# Fitting an antibody to the charged surface of 8-oxo-dGTP diphosphatase

A surface covered in charged and polar side chains is awkward to bind. Water already satisfies those groups, so an antibody must offer a good replacement for whatever it displaces. That was the problem posed by 8-oxo-dGTP diphosphatase from Alteromonadales.

Target sequence: MQQQTISIAIVRNHHEQFLISRRQAGQHLAGKWEFPGGKVENGETTENAMIRELKEEVGLTAIDYQLFDALDFQYDELHLSLHFYLVTTFAYDAVAQEGQVIKWVSGAELTEYDFPKANMSVIRRLL

The starting binder was an antibody Fv, with a heavy and a light variable domain: VH: QVQLQQSGPDVVRPGVSVKISCKGSGYTFTDRNIHWVKQSHAKSLEWIGVIDPLFDEIKYNQKFKGKAAITVDKSSSTAYLELARLTSEDSAIYYCASSHGLGPLDYWGQGTSVTVSS VL: DIVLTQSPATLSVTPGDSVSLSCRASQTIDDELHWYQQKSHESPRLLIKYADILQSGIPSRFSGSGSGTDFTLSINSVETEDFGMYFCQQNDDSPITFGAGTKLELK

The predicted pose of the binder on its target:
């Protein structure tokens, strides 16, 4: 059984808004929204993976951040270890760099968006 | 304010097709998915399908494949439901509704009554 | 398809009563259960999302609870404008399905 570690950036700006994105729906995502993030590479910490993915996907450089939550989630034969970082200070403006749609939404608005199930417990804690 | 305005009621003969419109306003049209829901005389609600207008992706309830066709016109911010080869079982109120993703359905159109009569 | 079973089918009450409406799923749907109100001659209106989150603009006398297979919509001190149909809906698995509804009516 392969284990995969994913690092996720929950970016909150000065207006208490969160950065979310949506890609073309795959069979597993079904048009769901997500926070920026991706796979942790061999030899990479979860912290550094979050920083790298945030810059690659939306052009932001994380400055102040902390581990907010960590969850395990089982998909058939794949075990996912999810690490969520709350990023509260960052440089540059967010620009979609991978063909995704990005939005800034308030905490109250987060519940209007359909997220993967693993994210819902984390979203409830943000509220 | 998100608003969904549907076309008016239709009375049609068996065997023809009908096309119902749902015009979105008060938001960026490609930001939300549009669902279609049938409400029969027994007041039961049946999900027909959903379209993601940003990516032109459609999912249908298997029960409605071959009966329903969902399309959008992004330039007019309008979604359409076409119902083919109508029978009396297709007589119902049809709603469009919006969501981010597959639910919840946070805004609903006013409904379009379709009556199939001989 | 996931079947949602609502009970009771009809609930007759006097304004001021507190009531609970049940929705049971045929398999676990975690918290992906939403509640709608439909008044006579109107479209459905979203009340509660993800089992227990109140939709913006909905009075606080409405609340939701439950997870997995058993869900409850509660109305604390029913008001006359609350009479109508109440539907639950799941989006955990395709196709999206609704319960058959509970009619809340004046006693």
């Amino acid at each position: 059984m392969q284990q995969q570690t994913i690092s996720i950036a929950i970016v909150r700006n000065h207006h208490e808004q969160f950065l979310i994105s949506r890609r073309q729906a795959g069979q597993h995502l079904a048009g769901k929204w997500e926070f920026p993030g991706g796979k942790v590479e061999n030899g990479e910490t979860t912290e550094n993976a979050m920083i790298r993915e945030l810059k690659e996907e939306v052009g932001l450089t994380a400055i102040d951040y902390q581990l907010f939550d960590a969850l395990d989630f089982q998909y058939d034969e794949l075990h996912l270890s999810l690490h969520f970082y709350l990023v509260t200070t960052f440089a540059y403006d967010a620009v979609a760099q991978e063909g995704q749609v990005i939005k800034w939404v308030s905490g109250a608005e987060l519940t209007e968006y359909d997220f993967p199930k693993a994210n819902m417990s984390v979203i409830r804690r943000l509220l | 304010q998100v608003q969904l305005q549907q076309s008016g009621p239709d009375v049609v003969r068996p065997g023809v097709s009908v096309k119902i419109s749902c015009k979105g306003s008060g938001y960026t049209f490609t930001d939300r998915n549009i669902h279609w829901v049938k409400q029969s005389h027994a007041k039961s609600l049946e999900w027909i399908g959903v379209i993601d207008p940003l990516f032109d992706e459609i999912k249908y309830n298997q029960k409605f494949k071959g009966k329903a066709a969902i399309t959008v016109d992004k330039s007019s911010s309008t979604a359409y439901l076409e119902l083919a080869r109508l029978t009396s079982e297709d007589s119902a109120i049809y709603y469009c509704a919006s969501s981010h993703g597959l639910g919840p359905l946070d805004y609903w159109g006013q409904g379009t009554s379709v009556t199939v009569s001989s | 398809d996931i079947v949602l079973t609502q009970s009771p089918a009809t609930l007759s009450v006097t304004p001021g009563d507190s009531v609970s409406l049940s929705c049971r799923a045929s398999q676990t749907i975690d918290d992906e259960l939403h509640w709608y109100q439909q008044k006579s001659h109107e479209s459905p209106r979203l009340l509660i999302k993800y089992a227990d989150i109140l939709q913006s603009g909905i009075p606080s006398r409405f609340s939701g609870s439950g997870s997995g297979t058993d869900f409850t919509l509660s109305i604390n001190s029913v008001e006359t404008e609350d009479f109508g149909m109440y539907f639950c809906q799941q989006n955990d698995d395709s196709p999206i399905t609704f319960g058959a509804g509970t009619k809340l009516e004046l006693k």

Residues are numbered sequentially along each chain, without an antibody numbering scheme. All structures and binding changes here were computed, and none was measured. Each variant was built on the best design so far, called the template, and compared with it.

## The loops of the combining site

The first variant combined heavy F55D, H100P and G101I with light E32D. The starting antibody had no reliably modelled position on the target, so the old residues had no contacts to assign. Relative to the template, these swaps were predicted to weaken the association. The variant found no settled pose either, leaving no structural explanation.

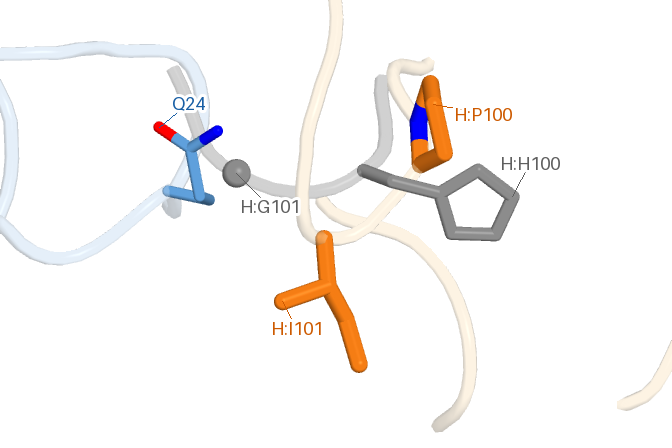
Heavy G101I and H100P near target Q24, with the old binder laid onto the new pose; in the close-ups, old side chains are gray, new ones orange and target residues blue. Dashes in these pictures mark polar contacts in a single prediction; a bond that most other predictions lack is treated as absent in the text.

Heavy G103S changed a glycine in CDR-H3, the third heavy-chain loop, again with no known contacts. This variant was expected to bind far more strongly, and it became the template. A well-defined complex emerged, with a backbone hydrogen bond between heavy S103 and target D114. Glycine has the same backbone groups, so serine may have helped by restricting the loop to a shape that presented them well.

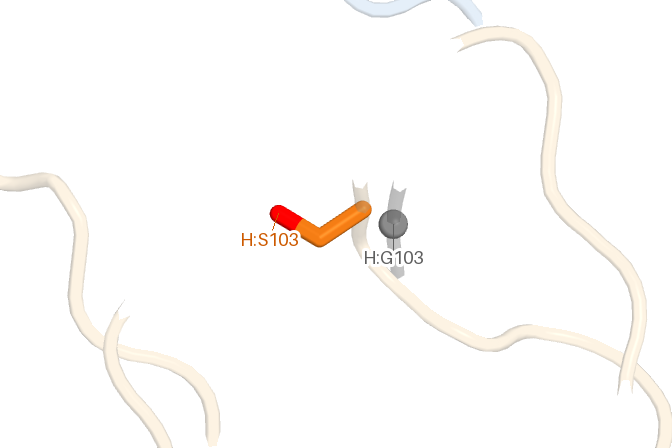
Heavy G103S, with no target residue close enough to be drawn.

In CDR-H2, heavy F55Q replaced a ring that lay against target R23 and Q24. The predicted effect was weaker binding, and the swap was dropped. Glutamine kept the contact with Q24 but lost R23. A flat aromatic face probably covered these long polar side chains better than a flexible amide could.

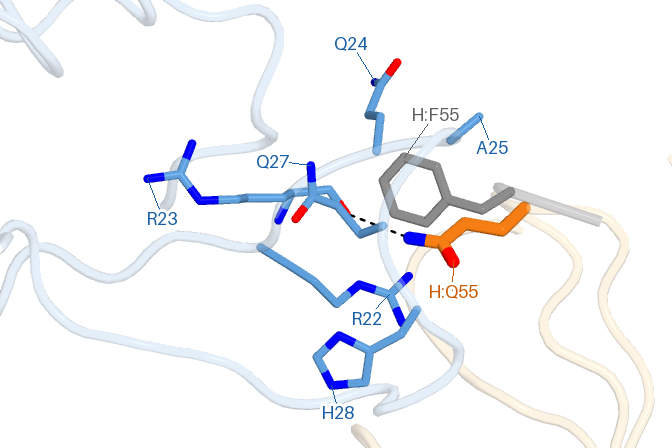
Heavy F55Q beside target R22, R23, Q24 and A25.

Another variant joined heavy D52G, L54I and F55N with light Y50I. Heavy D52 had formed a salt bridge with target R22, heavy L54 had grazed R22 and V101, and heavy F55 had covered R23 and Q24. Light Y50 had rested on target M120, with a hydrogen bond to D114 and a backbone one to R124. Predicted affinity fell steeply, and the model could no longer place the antibody. Losing a charge pair and both rings could plausibly do that, though the blame could not be divided.

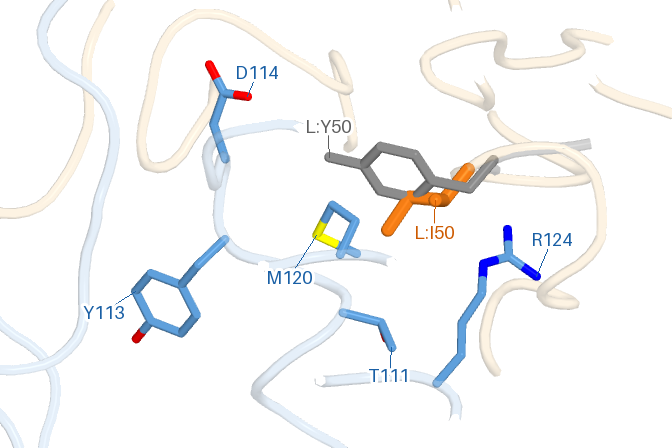
Light Y50I among target T111, Y113, D114, M120 and R124.

## The light-chain framework and nearby loops

Light K49Y altered a framework lysine that leaned on target T111 and hydrogen-bonded to it, including its backbone. The swap was predicted to make the antibody a much poorer binder, with no dependable pose. A rigid tyrosine probably could not reproduce the reach and bonding of lysine's flexible chain and charged tip.

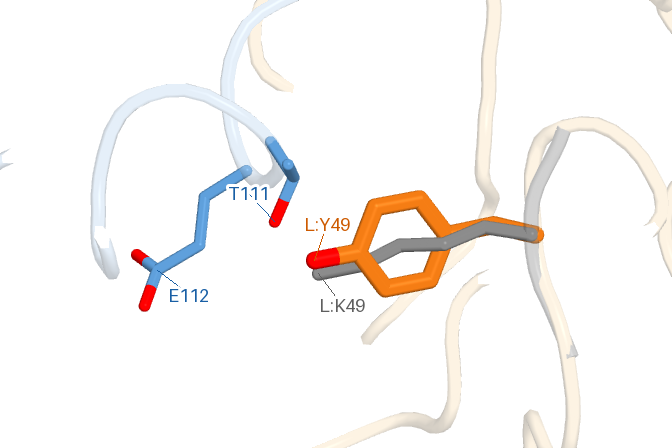
Light K49Y near target T111 and E112, with the variant laid onto the earlier design's pose.

Heavy H100L changed a CDR-H3 histidine that packed against target E112 and Y113 while its main chain hydrogen-bonded to that of D114. Relative to the template, this was predicted to weaken the association greatly. The complex became uncertain. Leucine could in principle keep the main-chain bond, which suggested that the flat, polar ring itself mattered.

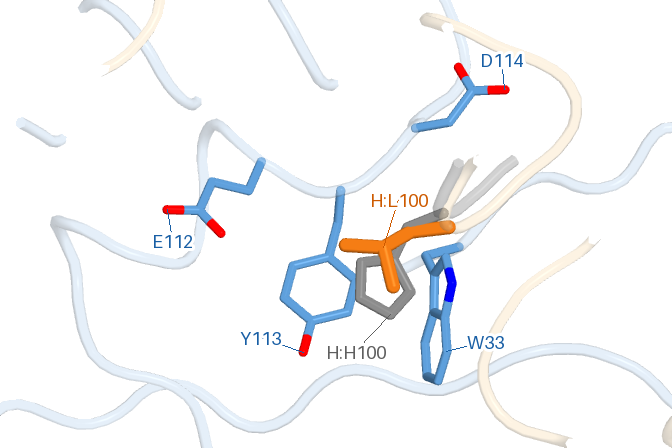
Heavy H100L beside target W33, E112, Y113 and D114.

Light D92N, in CDR-L3, replaced an aspartate that formed a salt bridge with target K117. This variant was expected to bind far more weakly, and it had no clear placement. Asparagine is almost the same size as aspartate but neutral, so the missing charge was the likeliest cause.

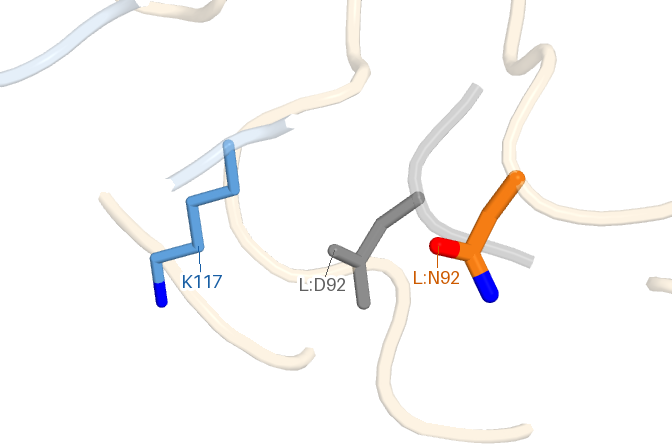
Light D92N next to target K117.

Light K49Q returned to the lysine that bonded to target T111. The computed effect was much weaker binding, again without a trustworthy pose. Glutamine can donate hydrogen bonds, but it is shorter and uncharged. Taken with the tyrosine result, this suggested that the position needed lysine's length, its charge or both.

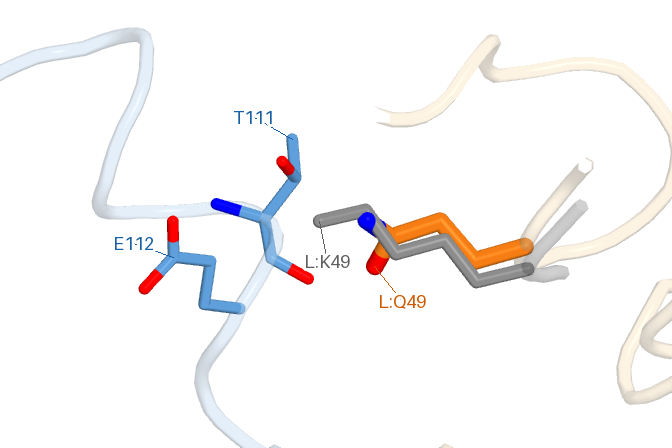
Light K49Q near target T111 and E112.

## Around CDR-H3

Heavy G101L and S103Y came together with light K49E and Y50R. Heavy G101 had brushed target G31, K32 and D114, and heavy S103 had made its backbone bond to D114. Light K49 had held target T111, and light Y50 had touched D114, M120 and R124. Computed affinity dropped sharply, and no convincing complex remained. Crowding in the heavy loop and altered charges on the light chain were both possible causes.

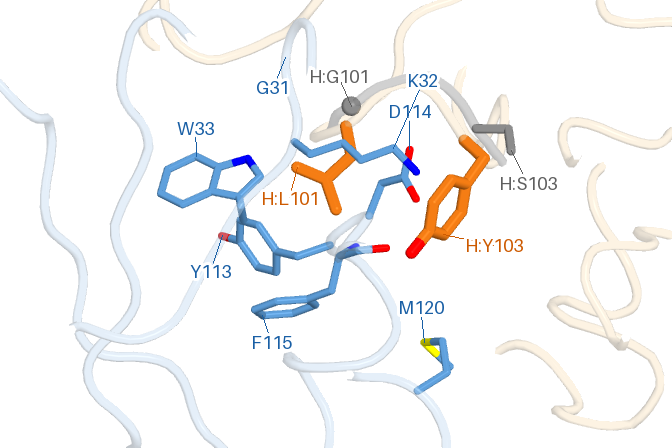
Heavy G101L and S103Y near target G31, K32, W33 and D114, with the variant laid onto the earlier design's pose.

Heavy L102A trimmed a leucine whose contact was a backbone hydrogen bond to target D114. The result was predicted to be a poorer binder than the template. Alanine kept that bond and touched target L29. Elsewhere, light E32 gained a salt bridge with target K32, while heavy T30 lost a backbone bond to target R22. These mixed changes did not clearly explain the decline, though leucine may have supported the loop's shape.

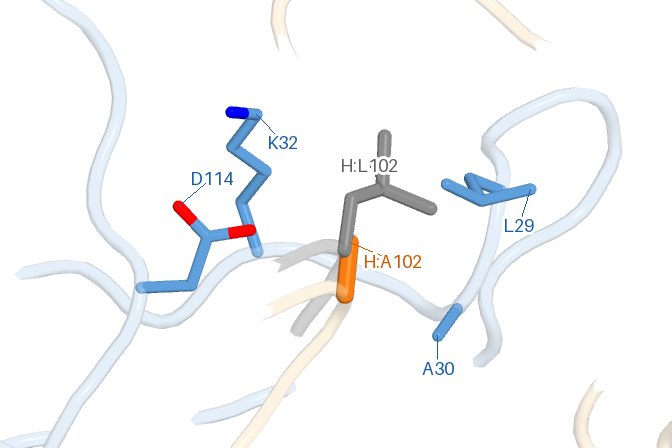
Heavy L102A near target L29, A30, K32 and D114.

Heavy G101D added a side chain where glycine had only just reached target G31, K32 and D114. Relative to the template, it was predicted to weaken the association severely, and the pose became unreliable. Leucine and isoleucine had also appeared here in losing variants, although with other swaps. Lack of room, or a need for glycine's backbone freedom, would fit all of them, and aspartate may also have repelled target D114.

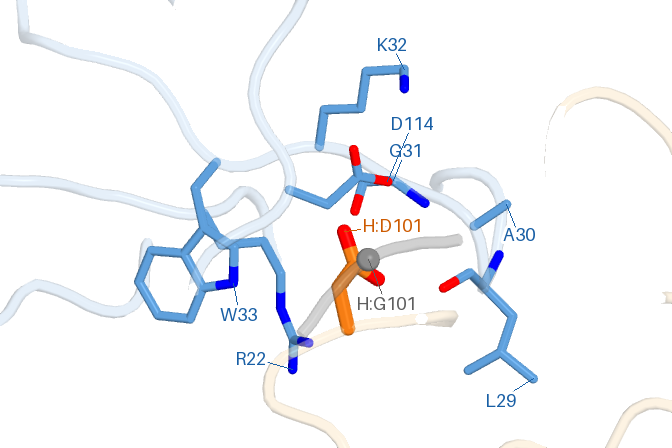
Heavy G101D among target R22, G31, K32, W33 and D114.

## The second and third loops of both chains

Heavy E57K and S103G were combined with light L54S and S94D. Heavy E57 had hydrogen-bonded to target Q24 and heavy S103, through its backbone, to D114. Neither light residue had a lasting contact. This variant was expected to bind far more weakly, and it lacked a settled pose. Restoring the glycine of the starting design might have been enough, but the accompanying swaps prevented a firm conclusion.

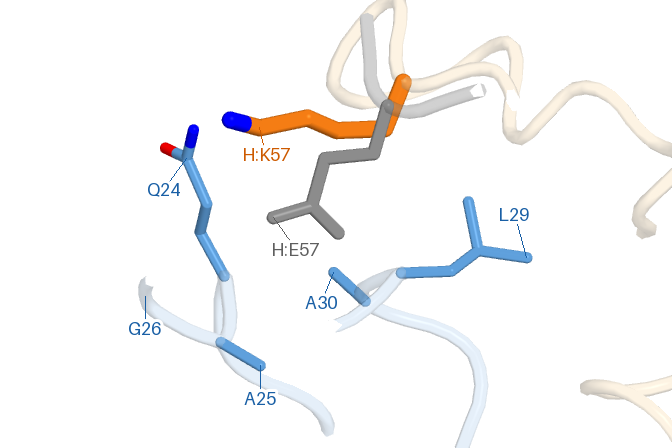
Heavy E57K near target Q24, A25 and G26.

Light Y50W replaced the tyrosine that rested on target M120 and bonded to D114 and R124. The predicted effect was stronger binding, and this became the template. Tryptophan gave up the hydrogen bond to D114 but made one to the backbone of target T111. It packed against T111, D114 and M120 and kept the backbone bond to R124. Light E32 also ceased to sit close to the like charge of target D114. A broad ring with its own hydrogen-bond donor seemed to suit this patch, and the isoleucine and arginine tried in earlier combinations had offered no such ring.

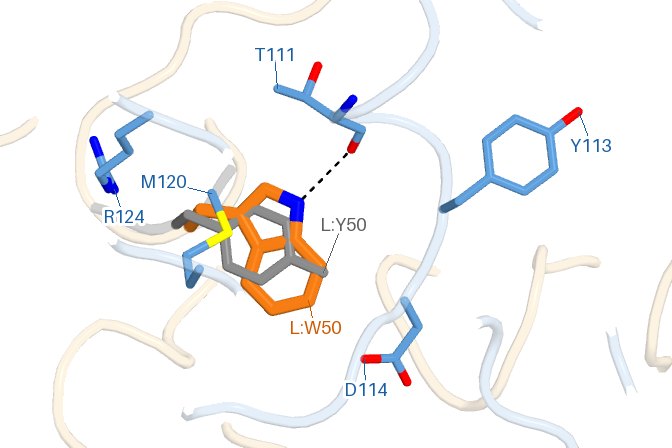
Light Y50W among target T111, Y113, D114, M120 and R124.

Heavy D106I changed a CDR-H3 aspartate with no persistent target contact. Predicted affinity stayed about level, so the template was kept. Isoleucine did reach target E112, but touching an exposed glutamate apparently added little.

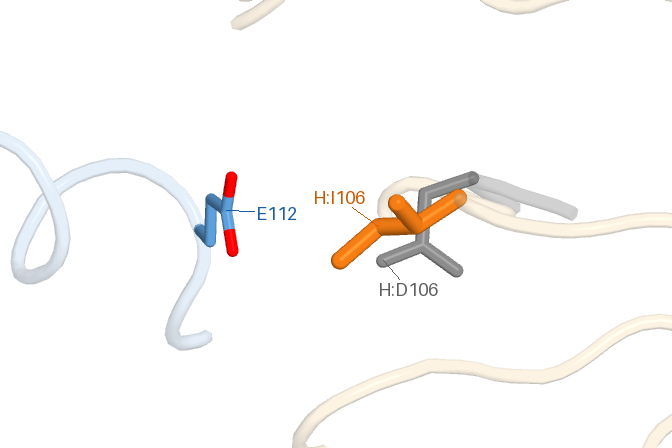
Heavy D106I next to target E112.

Heavy D106I was then tried with heavy L54M and light E32Q and Q55H. Heavy L54 had packed against target V101, and light E32 had skimmed target K32 and K117. Neither heavy D106 nor light Q55 had a steady partner. Together the swaps made a better predicted binder, and all were carried forward. Heavy M54 stayed on target V101, while heavy I106 and light H55 both met target E112. Light Q32 and D92 packed against target K117, and light D31 against M120. Closer packing and fewer negative charges near an acidic stretch of the target may have helped, but no single swap could be credited.

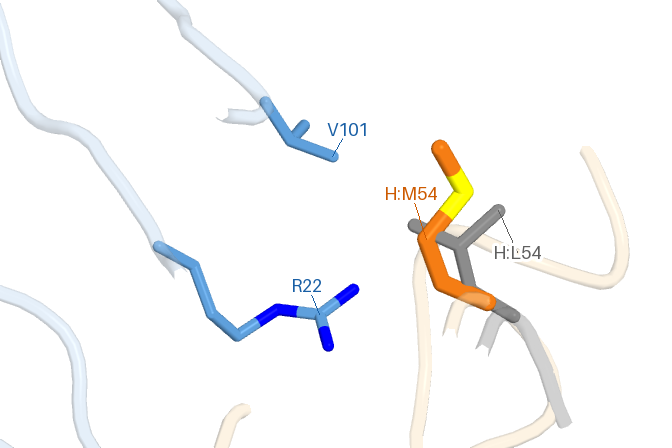
Heavy L54M beside target R22 and V101.

## The whole interface

That variant was the best overall, with a confidently modelled interface and far stronger predicted binding than the start. It carried heavy L54M, G103S and D106I, and light E32Q, Y50W and Q55H.

Final sequence: VH: QVQLQQSGPDVVRPGVSVKISCKGSGYTFTDRNIHWVKQSHAKSLEWIGVIDPMFDEIKYNQKFKGKAAITVDKSSSTAYLELARLTSEDSAIYYCASSHGLSPLIYWGQGTSVTVSS VL: DIVLTQSPATLSVTPGDSVSLSCRASQTIDDQLHWYQQKSHESPRLLIKWADILHSGIPSRFSGSGSGTDFTLSINSVETEDFGMYFCQQNDDSPITFGAGTKLELK

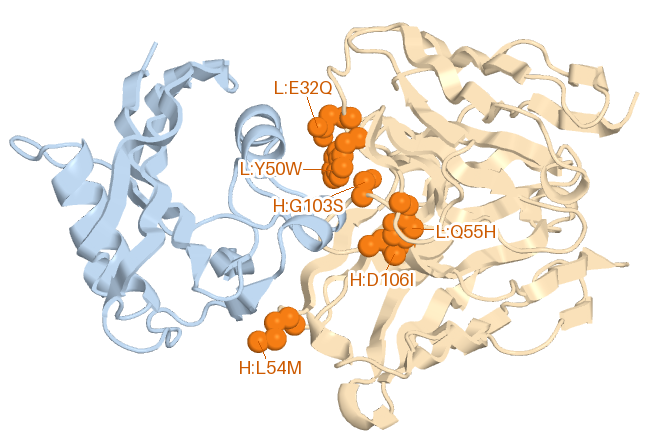
The whole final complex, with the target pale blue, the binder pale orange and side chains that differ from the start as orange spheres.

## What this target wants

The predictions favored a CDR-H3 shaped to make backbone hydrogen bonds with target D114, with histidine at heavy 100, glycine at 101, leucine at 102 and serine at 103. On the light chain, they favored lysine at 49 against target T111 and tryptophan at 50 across T111, D114 and M120. Phenylalanine at heavy 55 suited target R23 and Q24.

Acidic residues answered the target's positive charges. Light D92 with target K117 had the most direct support. Light D30 also paired with K117, light D31 and D52 with R124, heavy D31 with K103 and heavy D52 with R22, though none of these was tested alone.

The predictions argued against neutralizing light 49 or 92, replacing the rings at heavy 55 and 100, adding bulk or charge at heavy 101, and returning heavy 103 to glycine.